A serine near the end of the target's chain sat at the heart of this binding site, on a strand where a binder's backbone could reach it. Around it lay hydrophobic side chains and charged residues from nearby helices. The target was a polymerase nucleotidyl transferase domain-containing protein, and the binder was a 124-residue nanobody. Every structure and binding effect described here was computed rather than measured.

The target sequence: MPDKGLGRKDIEDILHELKAGLRALYGERLVSVILYGSYARGEATDDSDIDVAVVLKGEVAPGREIDRMLDVTTDLSLEHNTLVGVIPVSVDALEKRNSPLLMNLRREGMSL

The starting nanobody: QVQLVESGGGLVQAGGSLRLSCAASGFTIGLYLMGWYRQAPGKQRELVAAINGFGSTKYGDSVKGRFTISRGNAKNTVYLQMNSLSVEDTAVYYCARASSFGGDFTGPEDMDYWGQGTQVTVSS

Here is the predicted structure of the unmutated complex.
């Protein structure tokens, strides 16, 4: 039978570690981390990635933000033997815009 | 526009129970830390209970074990179940939303939207 992925408490602990690492990187610009995808829906398996939106104040340049976060996300992924995939979003976009990602975050997202 | 509307307050005998509801509109409650606060006459507004986006809860010391915060995402509503009520629980109860997504801060100054309040009166 297929194994379930990590439990909800394990995910919350990983996201706290992520938030702490990103807080060191971004300071007050970091607003929140939001779990979405299969773990947020309760449908994760052993092969599932941890999908996280990183909410930032101000203008977001996705490629640069992902590059900036890479050491934090790679270290965390190696430590927990699972891929932590991040997508940066701005506070403004999350409040006002309607992309498929943003609608998913509003529908199923779990925020820290 | 963001609105929070409390309901379920009223008069109840000591030892009784009440269930408060906070219907939210203009935002999705699951993305925010949500809380219940209360203010008794002559006192400052204080935390009763809070719930974050993962369902983790925090309670004021005087209500632990008696009150339970929960949420219904389908109805975009936060609840407060109040059991074993005493006269010291008499207050106006307010629903509030934290000013940042998923924050850990539960002080009244960390809230950016408040409901109108619902009165809870516990008679002896």
């Amino acid at each position: 039978m297929p194994d379930k992925g990590l439990g909800r408490k394990d995910i919350e602990d990983i996201l706290h570690e992520l938030k702490a690492g990103l807080r060191a990187l971004y300071g007050e610009r970091l607003v929140s981390v939001i779990l979405y995808g299969s773990y947020a829906r309760g449908e994760a398996t052993d092969d599932s990635d941890i999908d996280v939106a990183v909410v930032l104040k101000g203008e977001v340049a996705p490629g640069r933000e992902i590059d900036r976060m890479l050491d934090v996300t790679t270290d965390l992924s190696l430590e927990h033997n699972t891929l932590v995939g991040v997508i940066p979003v701005s506070v403004d976009a999350l409040e006002k815009r309607n992309s498929p990602l943003l609608m998913n975050l509003r529908r199923e997202g779990m925020s820290l | 526009q963001v609105q929070l509307v409390e309901s379920g307050g009223g008069l109840v005998q000591a030892g009784g129970s009440l269930r408060l509801s906070c219907a939210a509109s203009g935002f999705t409650i699951g993305l925010y830390l949500m809380g219940w606060y209360r203010q008794a006459p002559g006192k400052q507004r204080e935390l009763v209970a809070a719930i974050n986006g993962f369902g983790s809860t925090k309670y004021g010391d005087s209500v632990k074990g008696r009150f339970t915060i929960s949420r219904g995402n389908a109805k975009n509503t936060v609840y407060l179940q109040m059991n074993s009520l005493s006269v010291e629980d008499t207050a106006v109860y307010y629903c509030a939303r934290a000013s940042s997504f998923g924050g850990d801060f539960t002080g009244p100054e960390d809230m950016d939207y408040w409901g109108q309040g619902t009165q809870v009166t516990v008679s002896s």

Residues are numbered sequentially along each chain, not by an antibody scheme, which makes that serine Ser111. In the starting model, all three binding loops of the nanobody reached the target. Leu31 in CDR1 lay against the target's Ile34, Arg106 and Gly109. In CDR2, Phe54 occupied a patch that included the target's Leu15, Leu35, Met110 and Leu112, while Ser56 hydrogen-bonded to its Glu12. In CDR3, Phe101 met the target's Val31, Leu94 and Glu95, and the backbone of Gly102 bonded to Ser111.

Were the binder to take on G30N and D104E together, the predicted result would be an improvement in binding. Gly30 had only grazed the target, whereas Asn30 hydrogen-bonded to the backbone of the target's Gly109 and paired its own backbone with that of Ser111. In CDR3, Asp104 had made no lasting contact, but Glu104 formed salt bridges with the target's Lys19 and Arg23. Glutamate carries the same charge as aspartate on a longer arm, which probably brought it within reach. Neither mutation was tested alone, so the credit could not be divided. Both were carried forward in the best design so far.

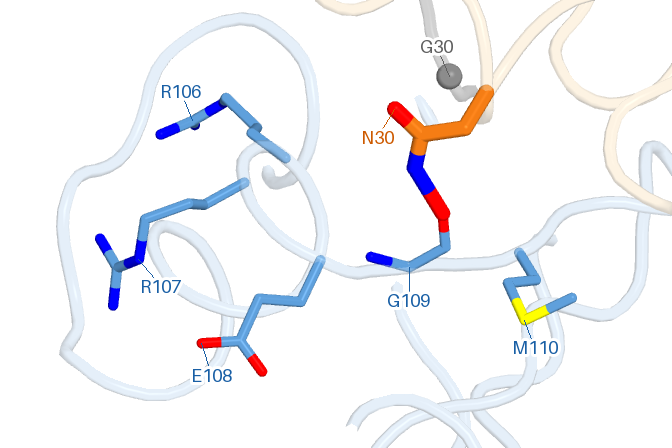
G30N beside target residues Arg106 to Met110, with the old side chain in gray, the new one in orange and the target's residues in blue. Dashes in these pictures mark polar contacts in a single prediction; the text goes by what most predictions agree on, which may be fewer bonds.

In the mutant carrying G53Y and E104Q, predicted recognition of the target was far poorer than in the best design so far. Gly53 in CDR2 had lightly brushed the target's Met110 and Ser111, and a tyrosine may not have fitted there. Glutamine, meanwhile, removed the charge that had paired with Lys19 and Arg23. The nanobody could no longer be placed reliably, and either mutation could have been responsible.

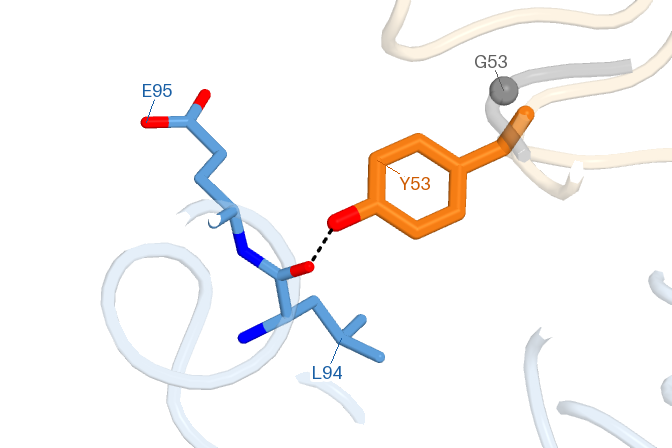
G53Y with the target's Leu94 and Glu95, the old binder laid onto the new pose.

The computed expectation for S56K with E104H was much weaker binding. Lysine replaced the small hydroxyl-bearing side chain that had bonded to the target's Glu12, and histidine gave up the negative charge facing Lys19 and Arg23. A lysine near a glutamate might look attractive on paper, but no dependable binding arrangement emerged, and the effects of the two mutations could not be separated.

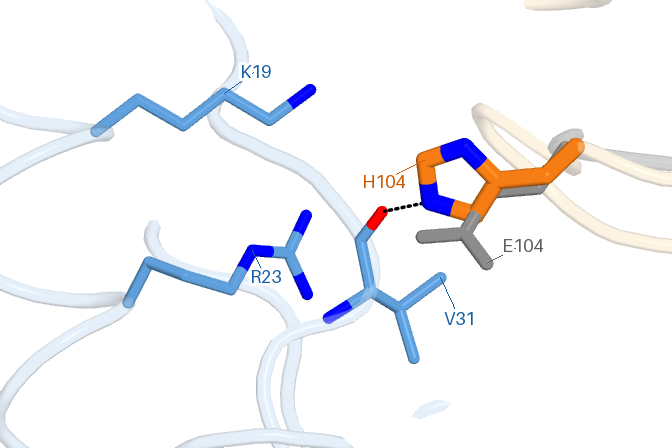
E104H with the target's Lys19, Arg23 and Val31, the old binder superimposed on the new pose.

Modelling G53F on its own suggested far poorer binding to the target. This time the binder kept Glu104, yet its position on the target still became uncertain. Glycine has only a hydrogen for a side chain and can adopt backbone shapes that other residues find costly. A phenyl ring beside the target's Met110 and Ser111 may have crowded the strand or distorted the loop.

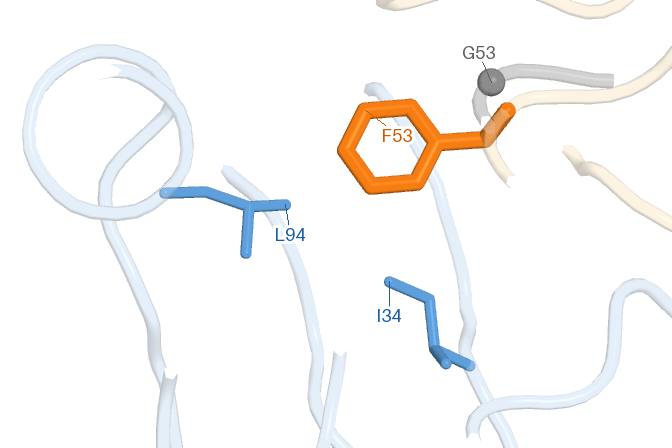
G53F with the target's Ile34 and Leu94, the old binder overlaid on the new pose.

For G53L, predicted binding to the target was much lower. Leucine is smaller than phenylalanine and has no ring, but it too left the nanobody without a convincing place to sit. The trouble therefore seemed to go beyond aromatic side chains: the light touch of Gly53 on the target did not necessarily mean that there was space to fill.

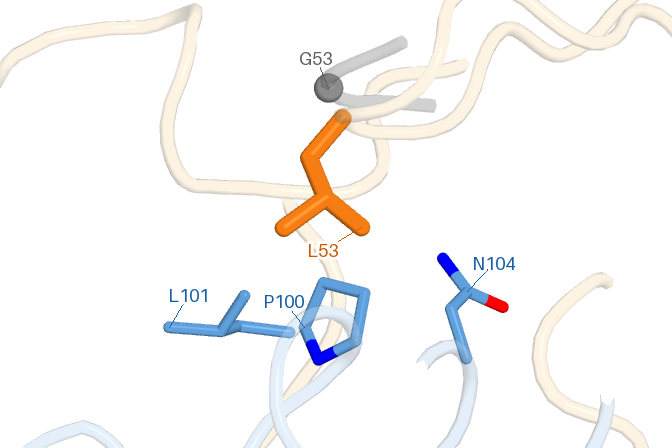
G53L with the target's Pro100, Leu101 and Asn104, the old binder laid onto the new pose.

L31D made the binder, as modelled, bind the target far worse. Leu31 had nestled against the target's Ile34, Leu105, Arg106 and Gly109, with its backbone bonded to Ser111. Aspartate is similarly branched but charged, and stripping water from a charge to press it against a largely nonpolar surface is expensive. That plausibly explained why the mutant yielded no trustworthy complex.

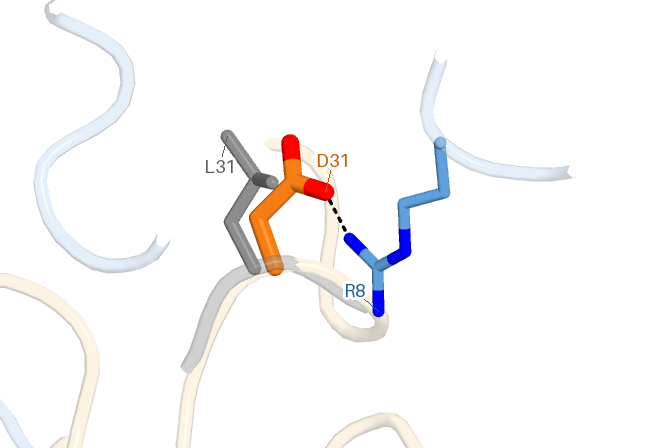
L31D with the target's Arg8, the old binder superimposed on the new pose.

Were the binder to adopt F101W, the expected result would be a loss of binding, though a less severe one. Tryptophan kept the contacts that Phe101 had made with the target's Val31, Leu94 and Glu95, and it reached Ser32 and Val55 as well. The contacts alone did not explain the decline. Touching more of the target was not enough to make a better design, and phenylalanine stayed.

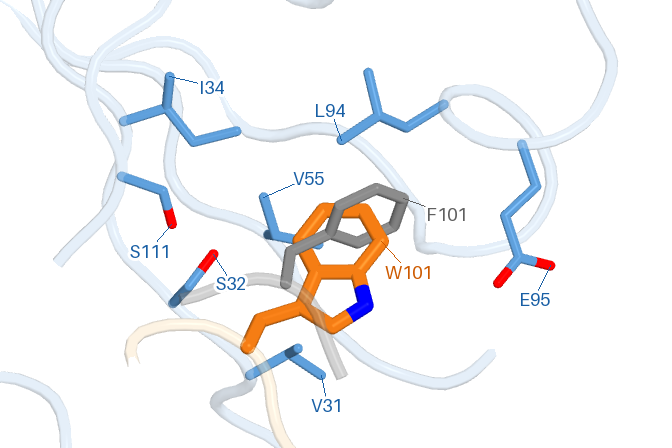
F101W among the target's Val31, Ser32, Val55, Leu94 and Glu95.

In the N30Y mutant, computed recognition of the target fell far below that of the best design so far. Asn30 had bonded to the target's backbone at Gly109 and Ser111, but with tyrosine the model could not settle on how the proteins met. Backbone pairing requires two chains to approach closely, and the large ring may have prevented that.

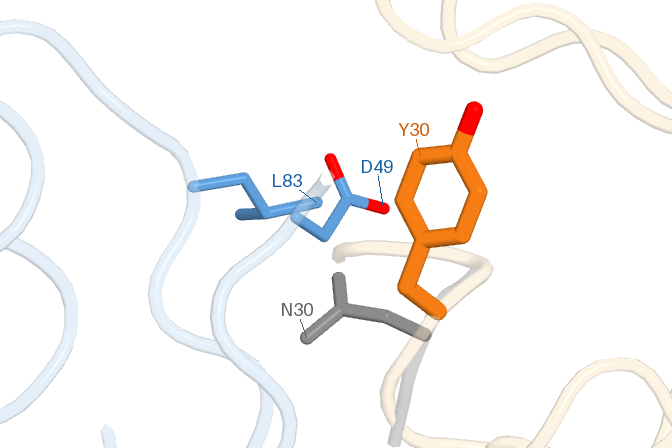
N30Y with the target's Asp49 and Leu83, the old binder overlaid on the new pose.

The prediction for F54Y was that it strengthened binding. Tyrosine stayed on the patch formed by the target's Leu15, Leu35, Met110 and Leu112, while adding contact with Ile11, hydrogen bonding with Arg8 and backbone pairing with Ser111. Elsewhere, the binder's Asn30 gained a bond to the backbone of the target's Arg106, and Phe101 lost touch with the target's Val31. The gain may have come from the new polar contacts or from a small change in how the whole nanobody sat. F54Y was carried forward.

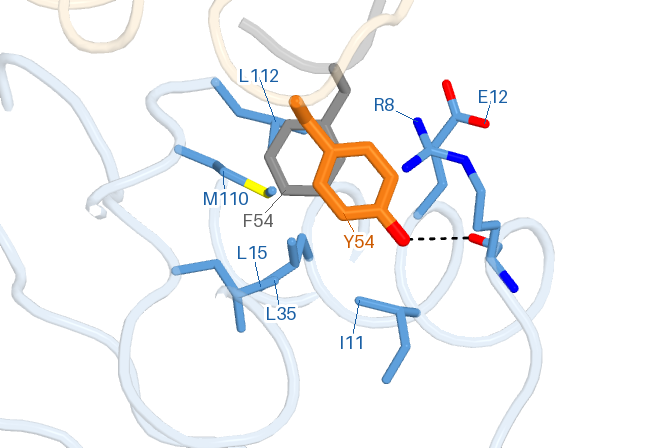
F54Y among the target's Arg8, Ile11, Glu12, Leu15, Leu35, Met110 and Leu112.

Modelling T28S suggested better binding to the target. Thr28 in CDR1 had been hydrogen-bonding to the backbone of the target's Arg106, and serine kept that bond while also resting against the residue. Serine is threonine without its methyl group, so the trimmed side chain perhaps allowed a closer fit. Over in CDR3, the binder's Phe101 picked up contact with the target's Val91. T28S joined the best design so far.

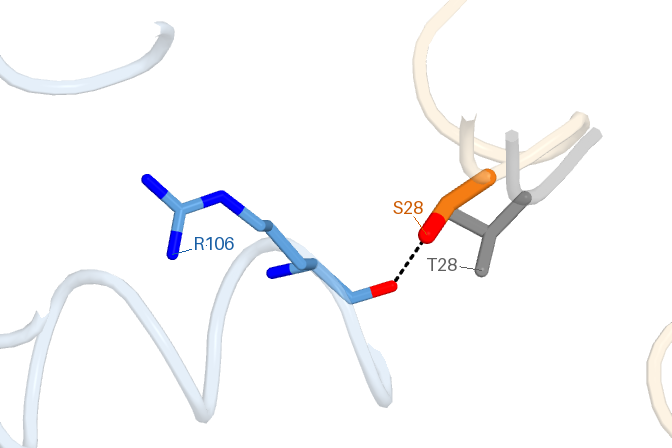
T28S beside the target's Arg106.

For Y54L, predicted binding to the target was higher. Leucine held on to the target's Glu12, Leu15, Leu35, Met110 and Leu112, but gave up the tyrosine's hydrogen bonds and its contacts with Arg8 and Ile11. The binder's Ser56 also let go of Glu12, and its Asn30 traded bonds to the backbone of Arg106 and Gly109 for contact with Met110.

With so much lost, the contacts did not readily account for the improvement. Phenylalanine, tyrosine and leucine all covered the same hydrophobic patch, which apparently did not require a ring, and their order may have reflected finer differences in fit. Leu54 was kept, alongside Ser28, Asn30 and Glu104.

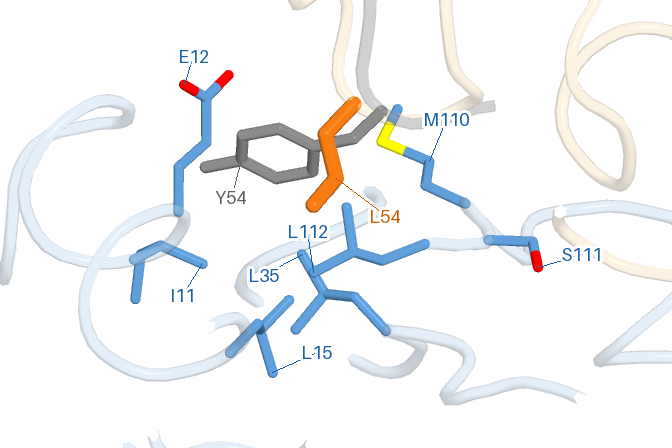
Y54L among the target's Glu12, Leu15, Leu35, Met110 and Leu112.

In the mutant combining N30Y and L31N, modelled recognition of the target was far poorer than in the best design so far. Asn30 had been lying against the target's Met110 and pairing with Ser111, while Leu31 covered Ile34, Arg106 and Gly109. With one made bulky and the other polar, no credible docking remained. N30Y had already been damaging alone in an earlier design, so this mutant said little about L31N itself.

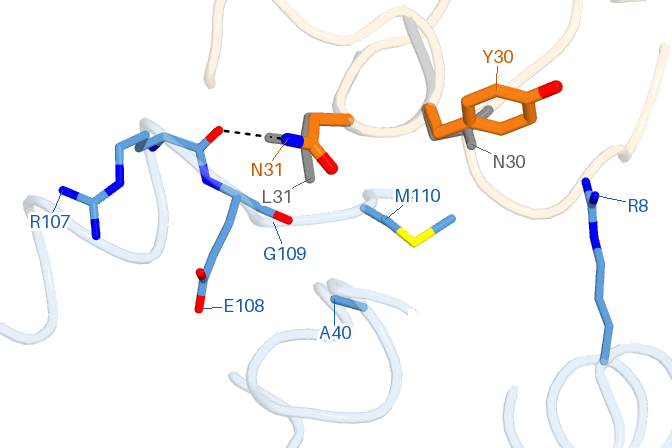
N30Y and L31N with the target's Arg8, Ala40 and Arg107 to Met110, the old binder laid onto the new pose.

When G53F was tried again, now next to Leu54, the prediction was that it greatly weakened binding. By this stage the binder's Gly53 was making a backbone-to-backbone hydrogen bond with the target's Ser111. Phenylalanine once more left the binder's placement in doubt, so a smaller neighbor at position 54 had apparently not made room for it.

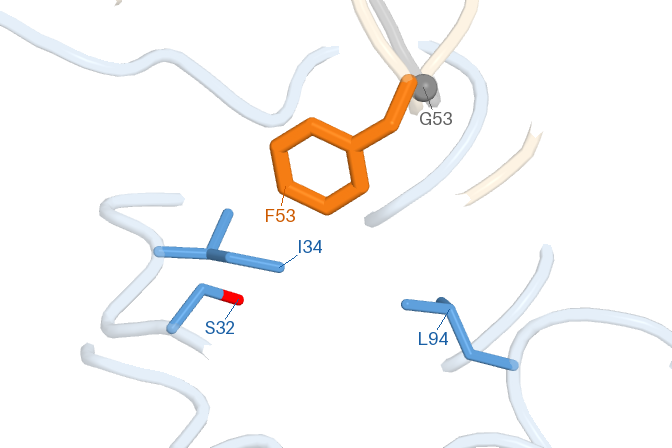
G53F with the target's Ser32, Ile34 and Leu94, the old binder superimposed on the new pose.

Modelling G53Q suggested much poorer binding to the target. Glutamine is flexible and polar, yet the close pairing of Gly53 with the target's Ser111 again gave way to an unreliable complex. Aromatic, aliphatic and polar replacements had all fared badly, which pointed toward size or backbone geometry as the likely constraint.

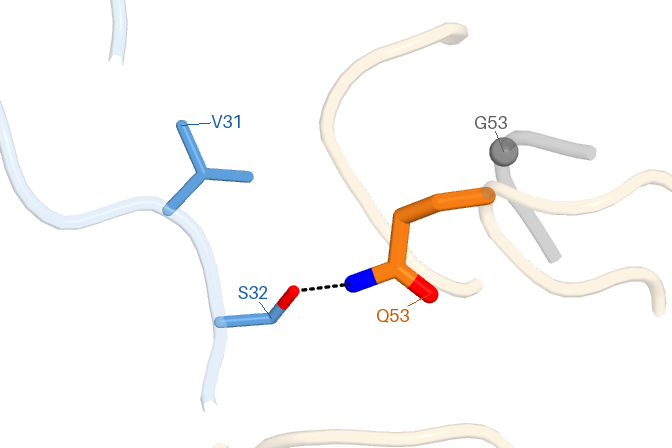
G53Q with the target's Val31 and Ser32, the old binder overlaid on the new pose.

For N52M, computed binding to the target was sharply lower. Asn52 in CDR2 had only skimmed the target's Ser111 and Leu112, and methionine made no persistent contact. Other changes appeared at a distance. The binder's Asn30 lost its hold on Met110 and Ser111, bonding instead to the backbone of Arg106 and Gly109. Its Ser28 came to rest on Arg106, and its Glu104 lost the salt bridge to Arg23. Asn52 may therefore have helped to position the loops, despite touching so little itself.

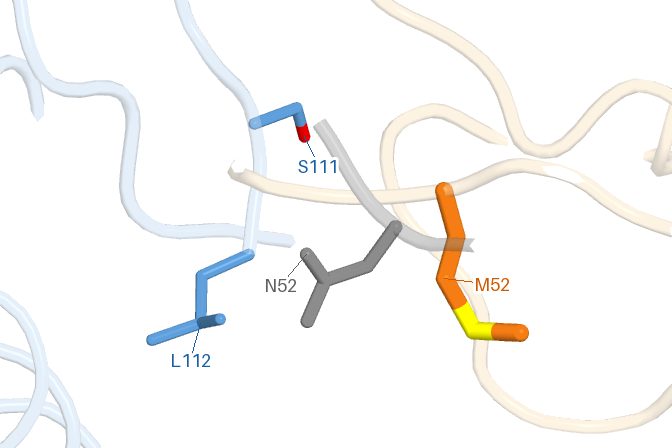
N52M beside the target's Ser111 and Leu112.

E104R made the binder, by prediction, bind the target far worse. Glu104 had rested against the target's Lys19 and formed salt bridges with it and Arg23. Arginine lost those interactions and put a positive charge close to Arg23. Attraction had probably turned into repulsion, and because this mutation came alone, it gave the clearest evidence that position 104 mattered.

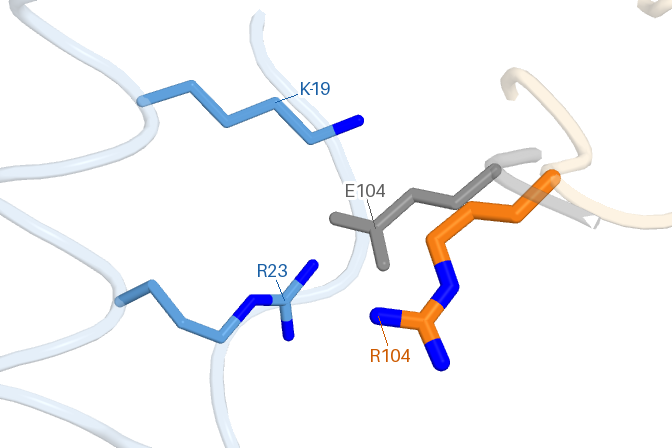
E104R with the target's Lys19 and Arg23.

Were the binder to take on Y32W, the predicted result would be a large loss of binding. Tyr32 in CDR1 had made only glancing contact with the target's Ser111, and tryptophan found no stable partner. Nearby, the binder's Asn30 left Met110 and bonded to the backbone of Arg106 and Gly109, while its Leu31 gained a backbone bond to Ser111. These shifts did not explain so large a drop, although the bigger ring might have disturbed the packing of the nanobody's own loops.

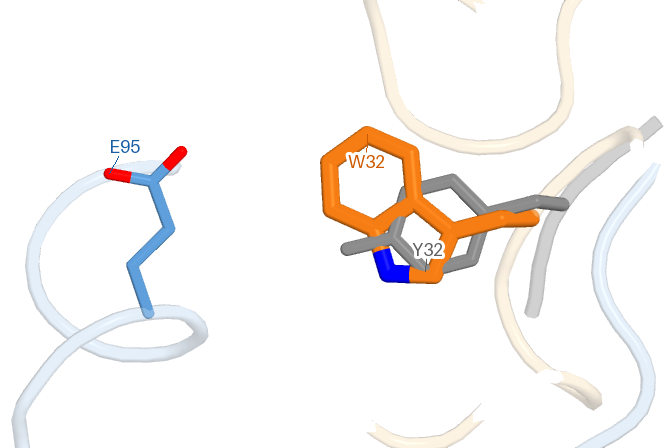
Y32W with the target's Glu95.

The best design overall was the one reached with Y54L, which differed from the start by T28S, G30N, F54L and D104E. It was predicted to bind far better than the starting nanobody, with moderate confidence in the modelled interface.

Its sequence: QVQLVESGGGLVQAGGSLRLSCAASGFSINLYLMGWYRQAPGKQRELVAAINGLGSTKYGDSVKGRFTISRGNAKNTVYLQMNSLSVEDTAVYYCARASSFGGEFTGPEDMDYWGQGTQVTVSS

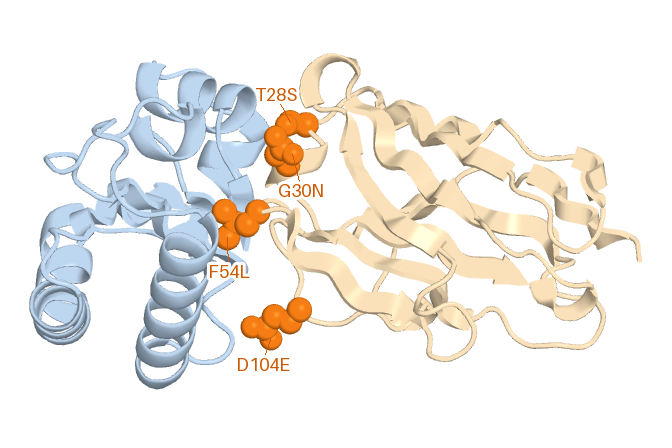
The whole final complex, with the target in pale blue, the binder in pale orange and the side chains that differ from the start as orange spheres.

Taken together, the predictions favored a binder that brought its backbone close to the target's Ser111, as Asn30, Gly53 and Gly102 did. Around that center they favored hydrophobic side chains that were not oversized: Leu31 against the target's Ile34, Leu54 on the patch of Leu15, Leu35, Met110 and Leu112, and phenylalanine over tryptophan at binder position 101, beside the target's Leu94 and Glu95. They also favored a glutamate at binder position 104 to meet the target's Lys19 and Arg23. Serine was preferred to threonine at position 28, although it was not among the main contacts in the final model.

The changes to avoid in the binder, by the same predictions, were a bulky ring at position 30, a negative charge at 31, a positive charge at 104 and any sizeable side chain in place of Gly53. Tyr32 and Asn52 also did much better than the one replacement tried for each, so a residue that hardly met this target was not necessarily free to change.